Mutating a minibinder against a Phaeodactylibacter muconolactone isomerase domain-containing protein

Target, the muconolactone isomerase domain-containing protein: MIEFDLPQTFDEEFMALIPKQRYIINTMLADGRVKAYSLSMDRSKLWAIMTGTSEFEVMENIAQLPLSEYMSPNISELMFHNTSDAVMQFSLN

Starting binder: SPVSELLEELRAAIYDLIFGAPFNADDDEDDEEFWKEYRKLVKKVAKNGSDEAIEEFIELLRSQQ

Predicted structure:
């Protein structure tokens, strides 16, 4: 599990990378390098379940994210991660 | 404050854009036009962060929700 601290403020360079960030994270979801991610209600944190044969491989995949320089990862190795069949998505009004 | 609330709404809209897209959602022909307008408004807000520019940007971002 990775916990990312997300910046409170961001600049033009950050926003210019967003299209590529969306493409890369969706690619990682599709090929299974990312199994799930969740955004906190205040958008201060993102949690991700990532796969890898080592912590080094996970760190290399994190570094491929265009916004990785703006996010502070904290990596926790998991014994297991159990899920239900239901997928929950948060919708903003 | 109205300015603080507006900036908080922009921040929320930006993170919802980055991470809120449905997995495997297909982009159709509107995505190219959206990203063209997106890049324009990024530059506009960066050069002149007026409330009107920020509101226009938020409106664009929320149109994809």
């Amino acid at each position: 599990m990775i916990e990312f601290d997300l910046p409170q403020t961001f600049d033009e360079e950050f926003m210019a990378l967003i299209p590529k960030q969306r493409y890369i994270i969706n690619t990682m979801l599709a090929d299974g390098r990312v199994k799930a991610y969740s955004l906190s209600m205040d958008r201060s944190k993102l949690w991700a379940i990532m796969t890898g044969t080592s912590e080094f491989e996970v760190m290399e995949n994190i570094a491929q994210l265009p916004l990785s320089e703006y996010m502070s990862p904290n990596i926790s190795e998991l014994m297991f991660h159990n899920t239900s069949d239901a997928v929950m998505q948060f919708s903003l009004n | 404050s109205p300015v603080s609330e507006l900036l908080e709404e922009l921040r929320a809209a930006i993170y919802d854009l980055i991470f809120g897209a449905p997995f495997n959602a297909d982009d159709d022909e509107d995505d190219e036009e959206f990203w063209k307008e997106y890049r324009k408004l990024v530059k506009k807000v960066a050069k002149n962060g007026s409330d009107e520019a920020i509101e226009e940007f938020i409106e664009l971002l929320r149109s994809q929700q």

All structures and binding effects described here are computed, not measured.

1. A12→S + I18→H + Y38→L ranks far lower than the starting binder. The mutant cannot be placed reliably, so its contacts are unknown. Originally, binder I18 sits against target F14, I18 and L67, and binder Y38 hydrogen-bonds to the backbone of target M15. A polar histidine may suit that greasy patch poorly, and leucine has no hydroxyl to offer.

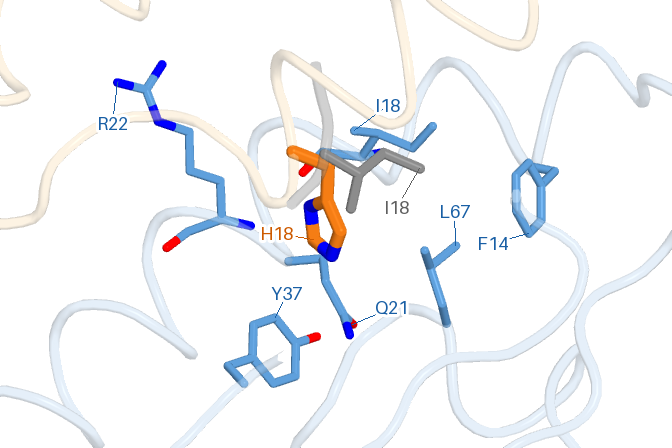
I18→H near target F14, I18 and L67, with the old side chain gray, the new one orange and the target's residues blue. Throughout, dashed lines are the polar contacts of just the one model drawn; the text follows the consensus of the predictions, so the two can differ.

2. Y15→W + V42→H + F57→M is a much poorer predicted binder. In helix 1, tryptophan reaches target M71 but gives up tyrosine's contact with target F10 and its hydrogen bond to the target P7 backbone. Histidine adds target A16, while methionine only grazes target M15. More bulk at 15 may not make up for the lost bond.

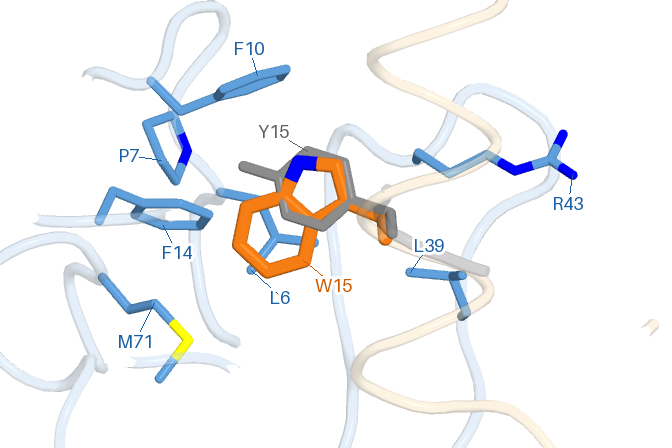
Y15→W among target L6, P7, F10, F14, R43 and M71.

3. D16→P + I18→L + F23→Q is predicted to destabilize the complex. Proline touches target L39 but loses aspartate's salt bridge to target R43, and may strain helix 1. Leucine trades target L67 for L6, and glutamine in the loop loses the contact with target L29.

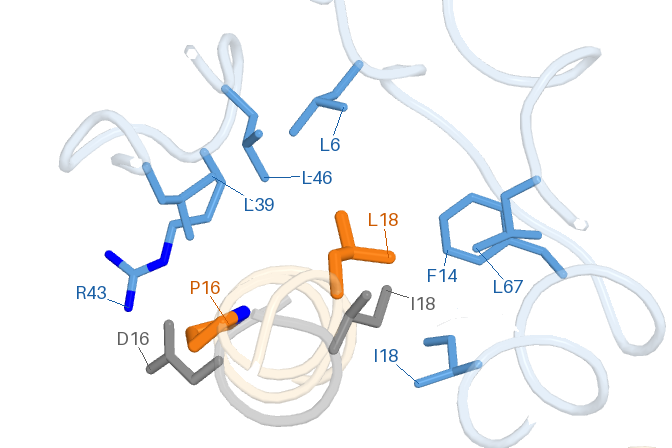
I18→L and D16→P with target L6, F14, I18, L39, R43 and L67.

4. Y15→I + D16→Q + F57→Y ranks lower. Isoleucine picks up target L39 but leaves L6, F14 and the P7 backbone, and neutral glutamine drops the salt bridge to target R43. Position 57 in helix 3 still meets target M15, so the helix 1 mutations are the likelier cause.

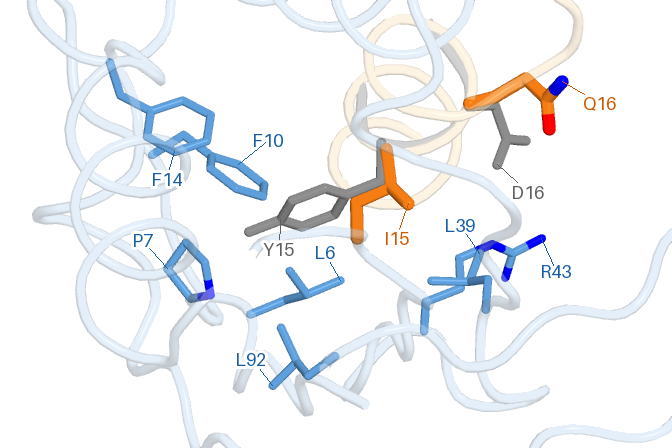
Y15→I and D16→Q beside target L6, P7, F10, L39 and R43.

5. With D16→S + I18→L + A46→N, the complex is predicted to be strongly destabilized. Serine only brushes target R43, and leucine exchanges target F14 for Q21. Asparagine in helix 2 gains a hydrogen bond to target E12, apparently too little to offset those losses.

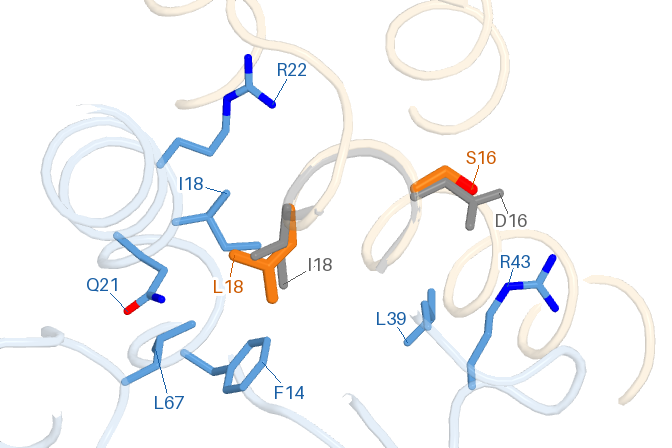
I18→L and D16→S near target F14, I18, Q21, R43 and L67.

6. R11→E + A12→Y + F23→L ranks far below the parent sequence. Arginine in helix 1 hydrogen-bonds to the backbone of target P7, Q8, D42 and R43. Glutamate stays against target Q8 and F10 but cannot donate such bonds, a plausible major cost. Tyrosine adds contact with target D42, while leucine loses target L29.

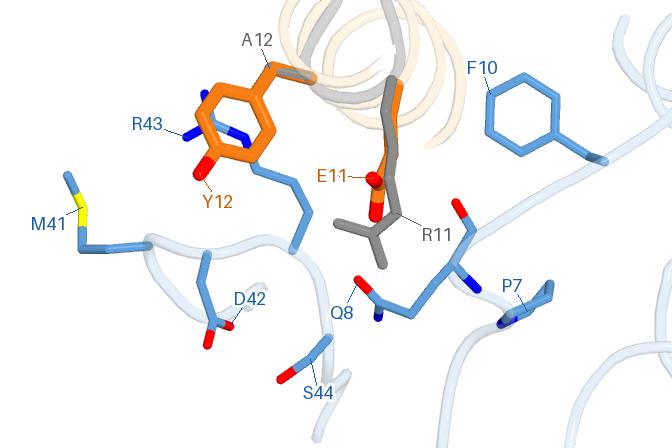
R11→E and A12→Y by target P7, Q8, F10, D42 and R43.

7. A12→S + L17→Q + V42→F gives a much poorer predicted binder, with no trustworthy docked structure to explain it. In the parent sequence, L17 lies against target I18 and R22, and V42 against target E12 and M15. Glutamine may be too polar for the first site, or phenylalanine too large for the second.

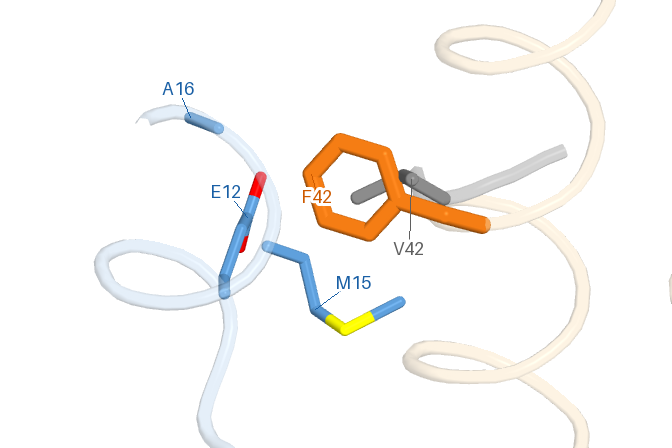
V42→F next to target E12, M15 and A16.

8. L17→Y + D26→Q + E29→L is predicted to stabilize the complex. Tyrosine keeps target I18 and R22 and extends to P19. In the binder's loop, leucine meets target Y23 where glutamate had no lasting contact, and position 26 remains free. Binder D27 also gains a salt bridge to target R22. The added nonpolar contact may outweigh binder R11's lost bonds to target P7 and Q8. This mutant becomes the parent sequence.

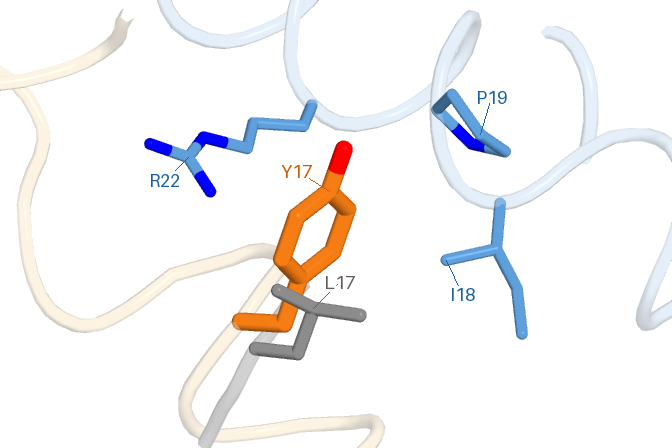
L17→Y with target I18, P19 and R22.

9. Y17→W + F19→D + W35→Q ranks far lower than the new parent sequence. Aspartate preserves the backbone hydrogen bond to target Y37 but loses the ring's packing against target Y37 and L46, probably leaving a charge in a hydrophobic site. Tryptophan at 17 loses target P19, and glutamine in helix 2 hardly reaches it.

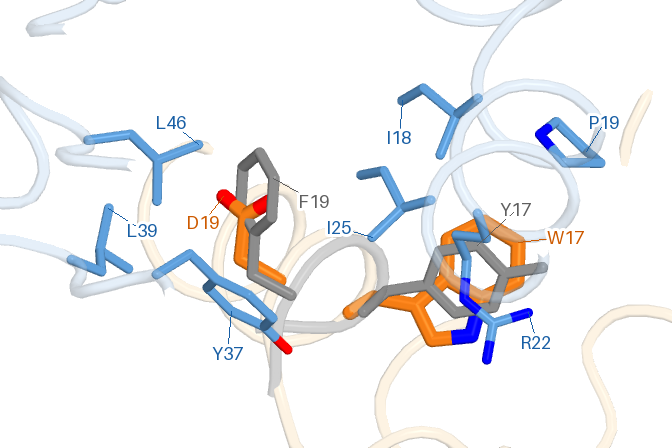
Y17→W and F19→D near target I18, P19, R22, Y37 and L46.

10. I18→L + F19→M + D27→L is predicted to destabilize the complex severely, and the binding mode is uncertain. The mutations reshape side chains that met target I18, Q21, Y37 and L46, and remove the charge paired with target R22. Simply being hydrophobic may not be enough at 18 and 19.

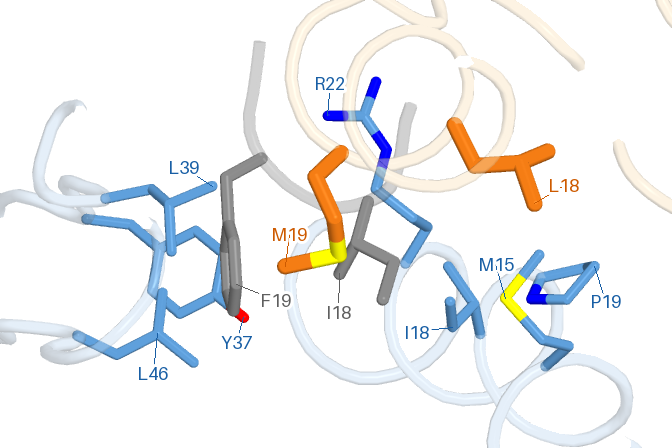
F19→M and I18→L with target I18, R22, Y37 and L46.

11. A12→E + Y15→L + D27→L makes a far poorer predicted binder. Glutamate gains a salt bridge to target R43, but leucine at 27 loses the one to target R22. Leucine at 15 keeps target L6, F10 and R43 while giving up F14 and the hydrogen bond to P7.

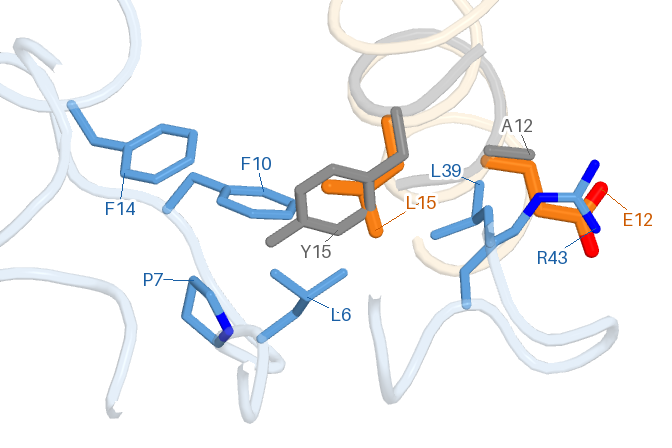
Y15→L and A12→E among target L6, P7, F10, F14 and R43.

12. I18→M + N24→W + W35→M is a better predicted binder. Methionine at 18 retains target I18 and Q21 and adds F14 and L67, suggesting that a long, flexible chain fills this patch well. Tryptophan in the loop makes no lasting target contact, and methionine at 35 keeps target P19 but loses K20. Binder D27's salt bridge disappears, so it seems dispensable. All three mutations enter the parent sequence, with none tested alone.

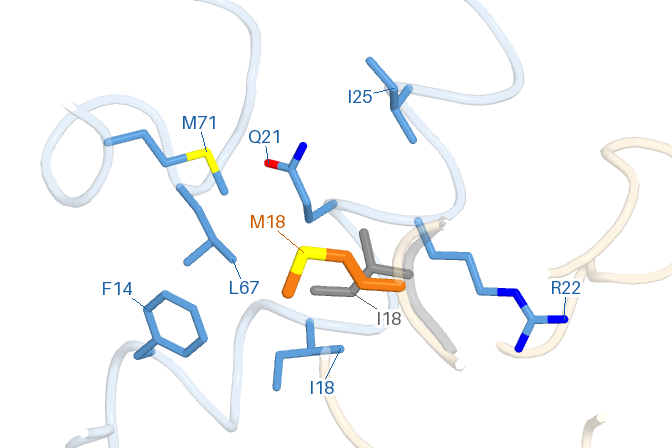
I18→M beside target F14, I18, Q21 and L67.

13. D16→E + F19→K + A21→L ranks far lower than this parent sequence. Glutamate has aspartate's charge yet misses the salt bridge to target R43, so length seems to matter. Lysine loses target L6 and L46 and the backbone bond to Y37. Leucine in the loop settles against target R22 without rescuing the mutant.

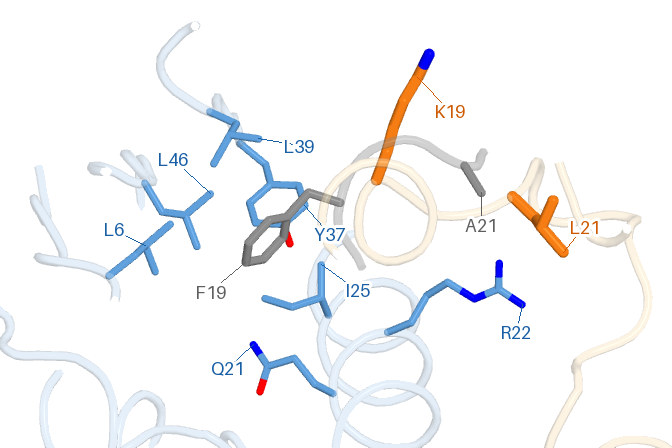
F19→K and A21→L near target L6, R22, Y37 and L46.

14. A12→E + Y15→L + Q26→G is predicted to destabilize the complex. Glutamate again pairs with target R43, while leucine loses target L6 and P7, including the hydrogen bond. Position 26 skims target R22 either way. As in mutant 11, the extra salt bridge apparently cannot replace the tyrosine.

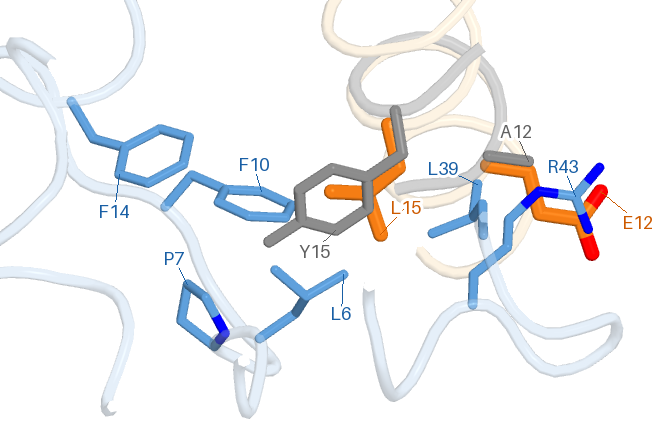
Y15→L and A12→E with target L6, P7, F10 and R43.

15. For A12→I + D16→E + Y17→D, the result is a much poorer predicted binder. Isoleucine touches target R43 as alanine did, and glutamate at 16 again fails to bridge to it. Aspartate at 17 forms a salt bridge with target R22 but abandons target I18, which may be a poor trade.

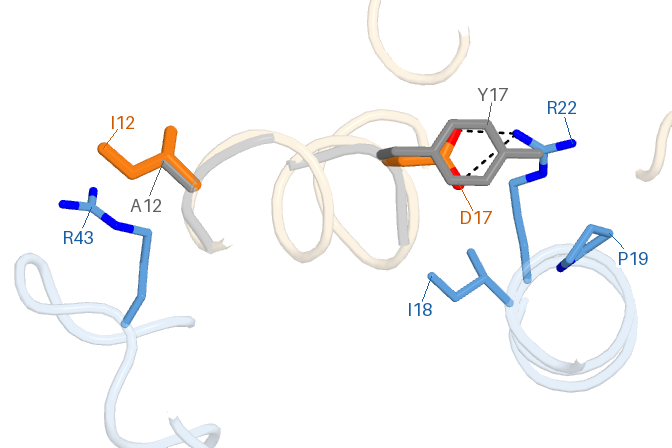
Y17→D and A12→I near target I18, R22 and R43.

16. R11→E + Y15→D + D16→A is predicted to destabilize the complex greatly. Position 11 loses its hydrogen bonds to the backbone of target D42 and R43, and position 15 leaves target L6, P7 and F10. The salt bridge to target R43 moves from 16 to 15, which probably recovers little of this.

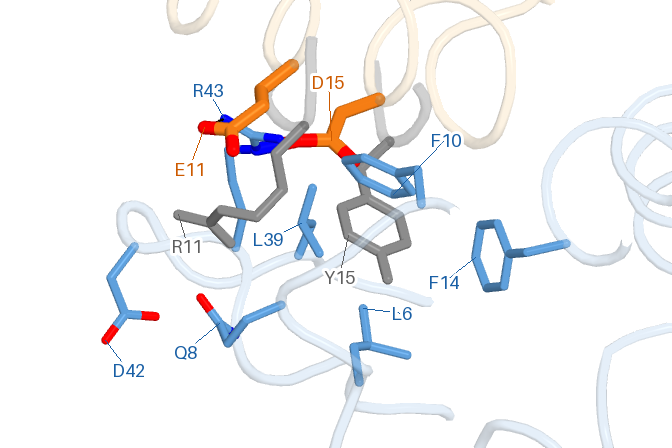
Y15→D and R11→E by target L6, Q8, F10, D42 and R43.

17. A12→D + P22→Q + Y38→E ranks about level with the parent sequence, which is kept. Aspartate adds a salt bridge to target R43, and glutamine drops a faint contact with target N26. Glutamate holds target P19 but loses the packing and hydrogen bond with M15, and binder R11 loses its bonds to target D42 and R43. Gains and losses may cancel.

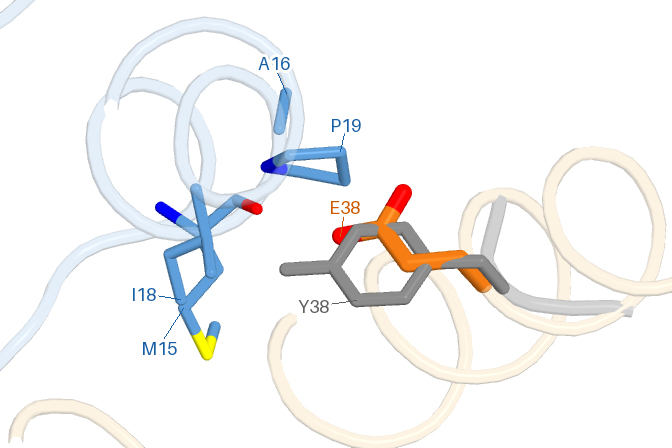
Y38→E alongside target M15, A16, I18 and P19.

18. I14→V + Y17→E + Q26→R ranks lower. Valine in helix 1 keeps target F10 and I18, and arginine only skirts target R22, Y23 and N26. Glutamate, like aspartate in mutant 15, pairs with target R22 but lets go of I18, again suggesting that charge cannot replace nonpolar contact here.

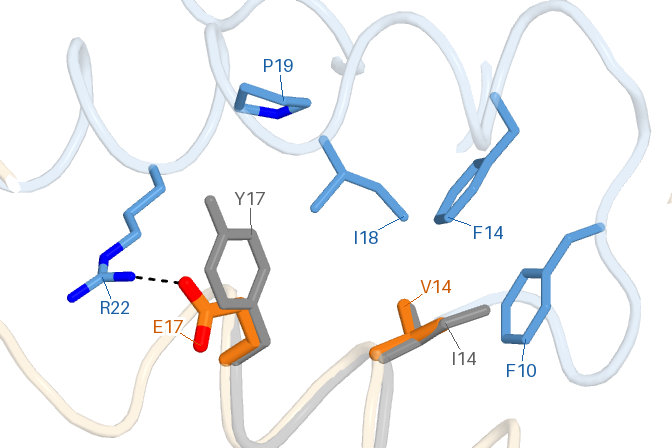
Y17→E and I14→V with target F10, I18 and R22.

The best design is mutant 12, a better predicted binder than the start, with a confidently modelled interface. It carries L17→Y + I18→M + N24→W + D26→Q + E29→L + W35→M.

Final binder: SPVSELLEELRAAIYDYMFGAPFWAQDDLDDEEFMKEYRKLVKKVAKNGSDEAIEEFIELLRSQQ

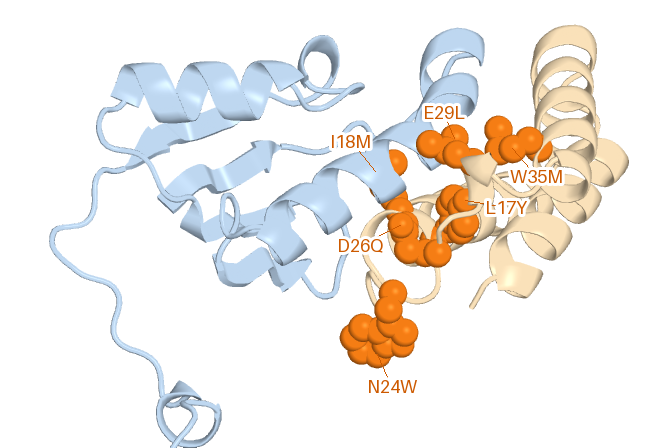
The whole final complex, with the target pale blue, the binder pale orange and the side chains that differ from the start as orange spheres.

Every mutant combined several mutations, so preferences at single positions are inferences. The predictions favor an interface carried by binder helix 1. They favor arginine at 11 to hydrogen-bond to the backbone of target D42 and R43, and aspartate at 16 to pair with target R43. Tyrosine at 15 both covers target L6 and F10 and bonds to the P7 backbone. The neighboring positions supply nonpolar surface: isoleucine at 14 against target F10 and I18, tyrosine at 17 against target I18 and R22, methionine at 18 against target F14, I18 and L67, and phenylalanine at 19 against target L6, Y37 and L46.

Around this core, the best model has binder L29 and M35 on target P19, binder D28 paired with target R22, and binder Y38, V42, V45 and F57 around target M15, though Y38 appears replaceable.

The predictions argue against acids at 11, 15 or 17, any charge at 19, leucine at 15 or 18, and replacing D16, even with glutamate. Above all, they disfavor gaining a salt bridge at the cost of hydrophobic packing in helix 1.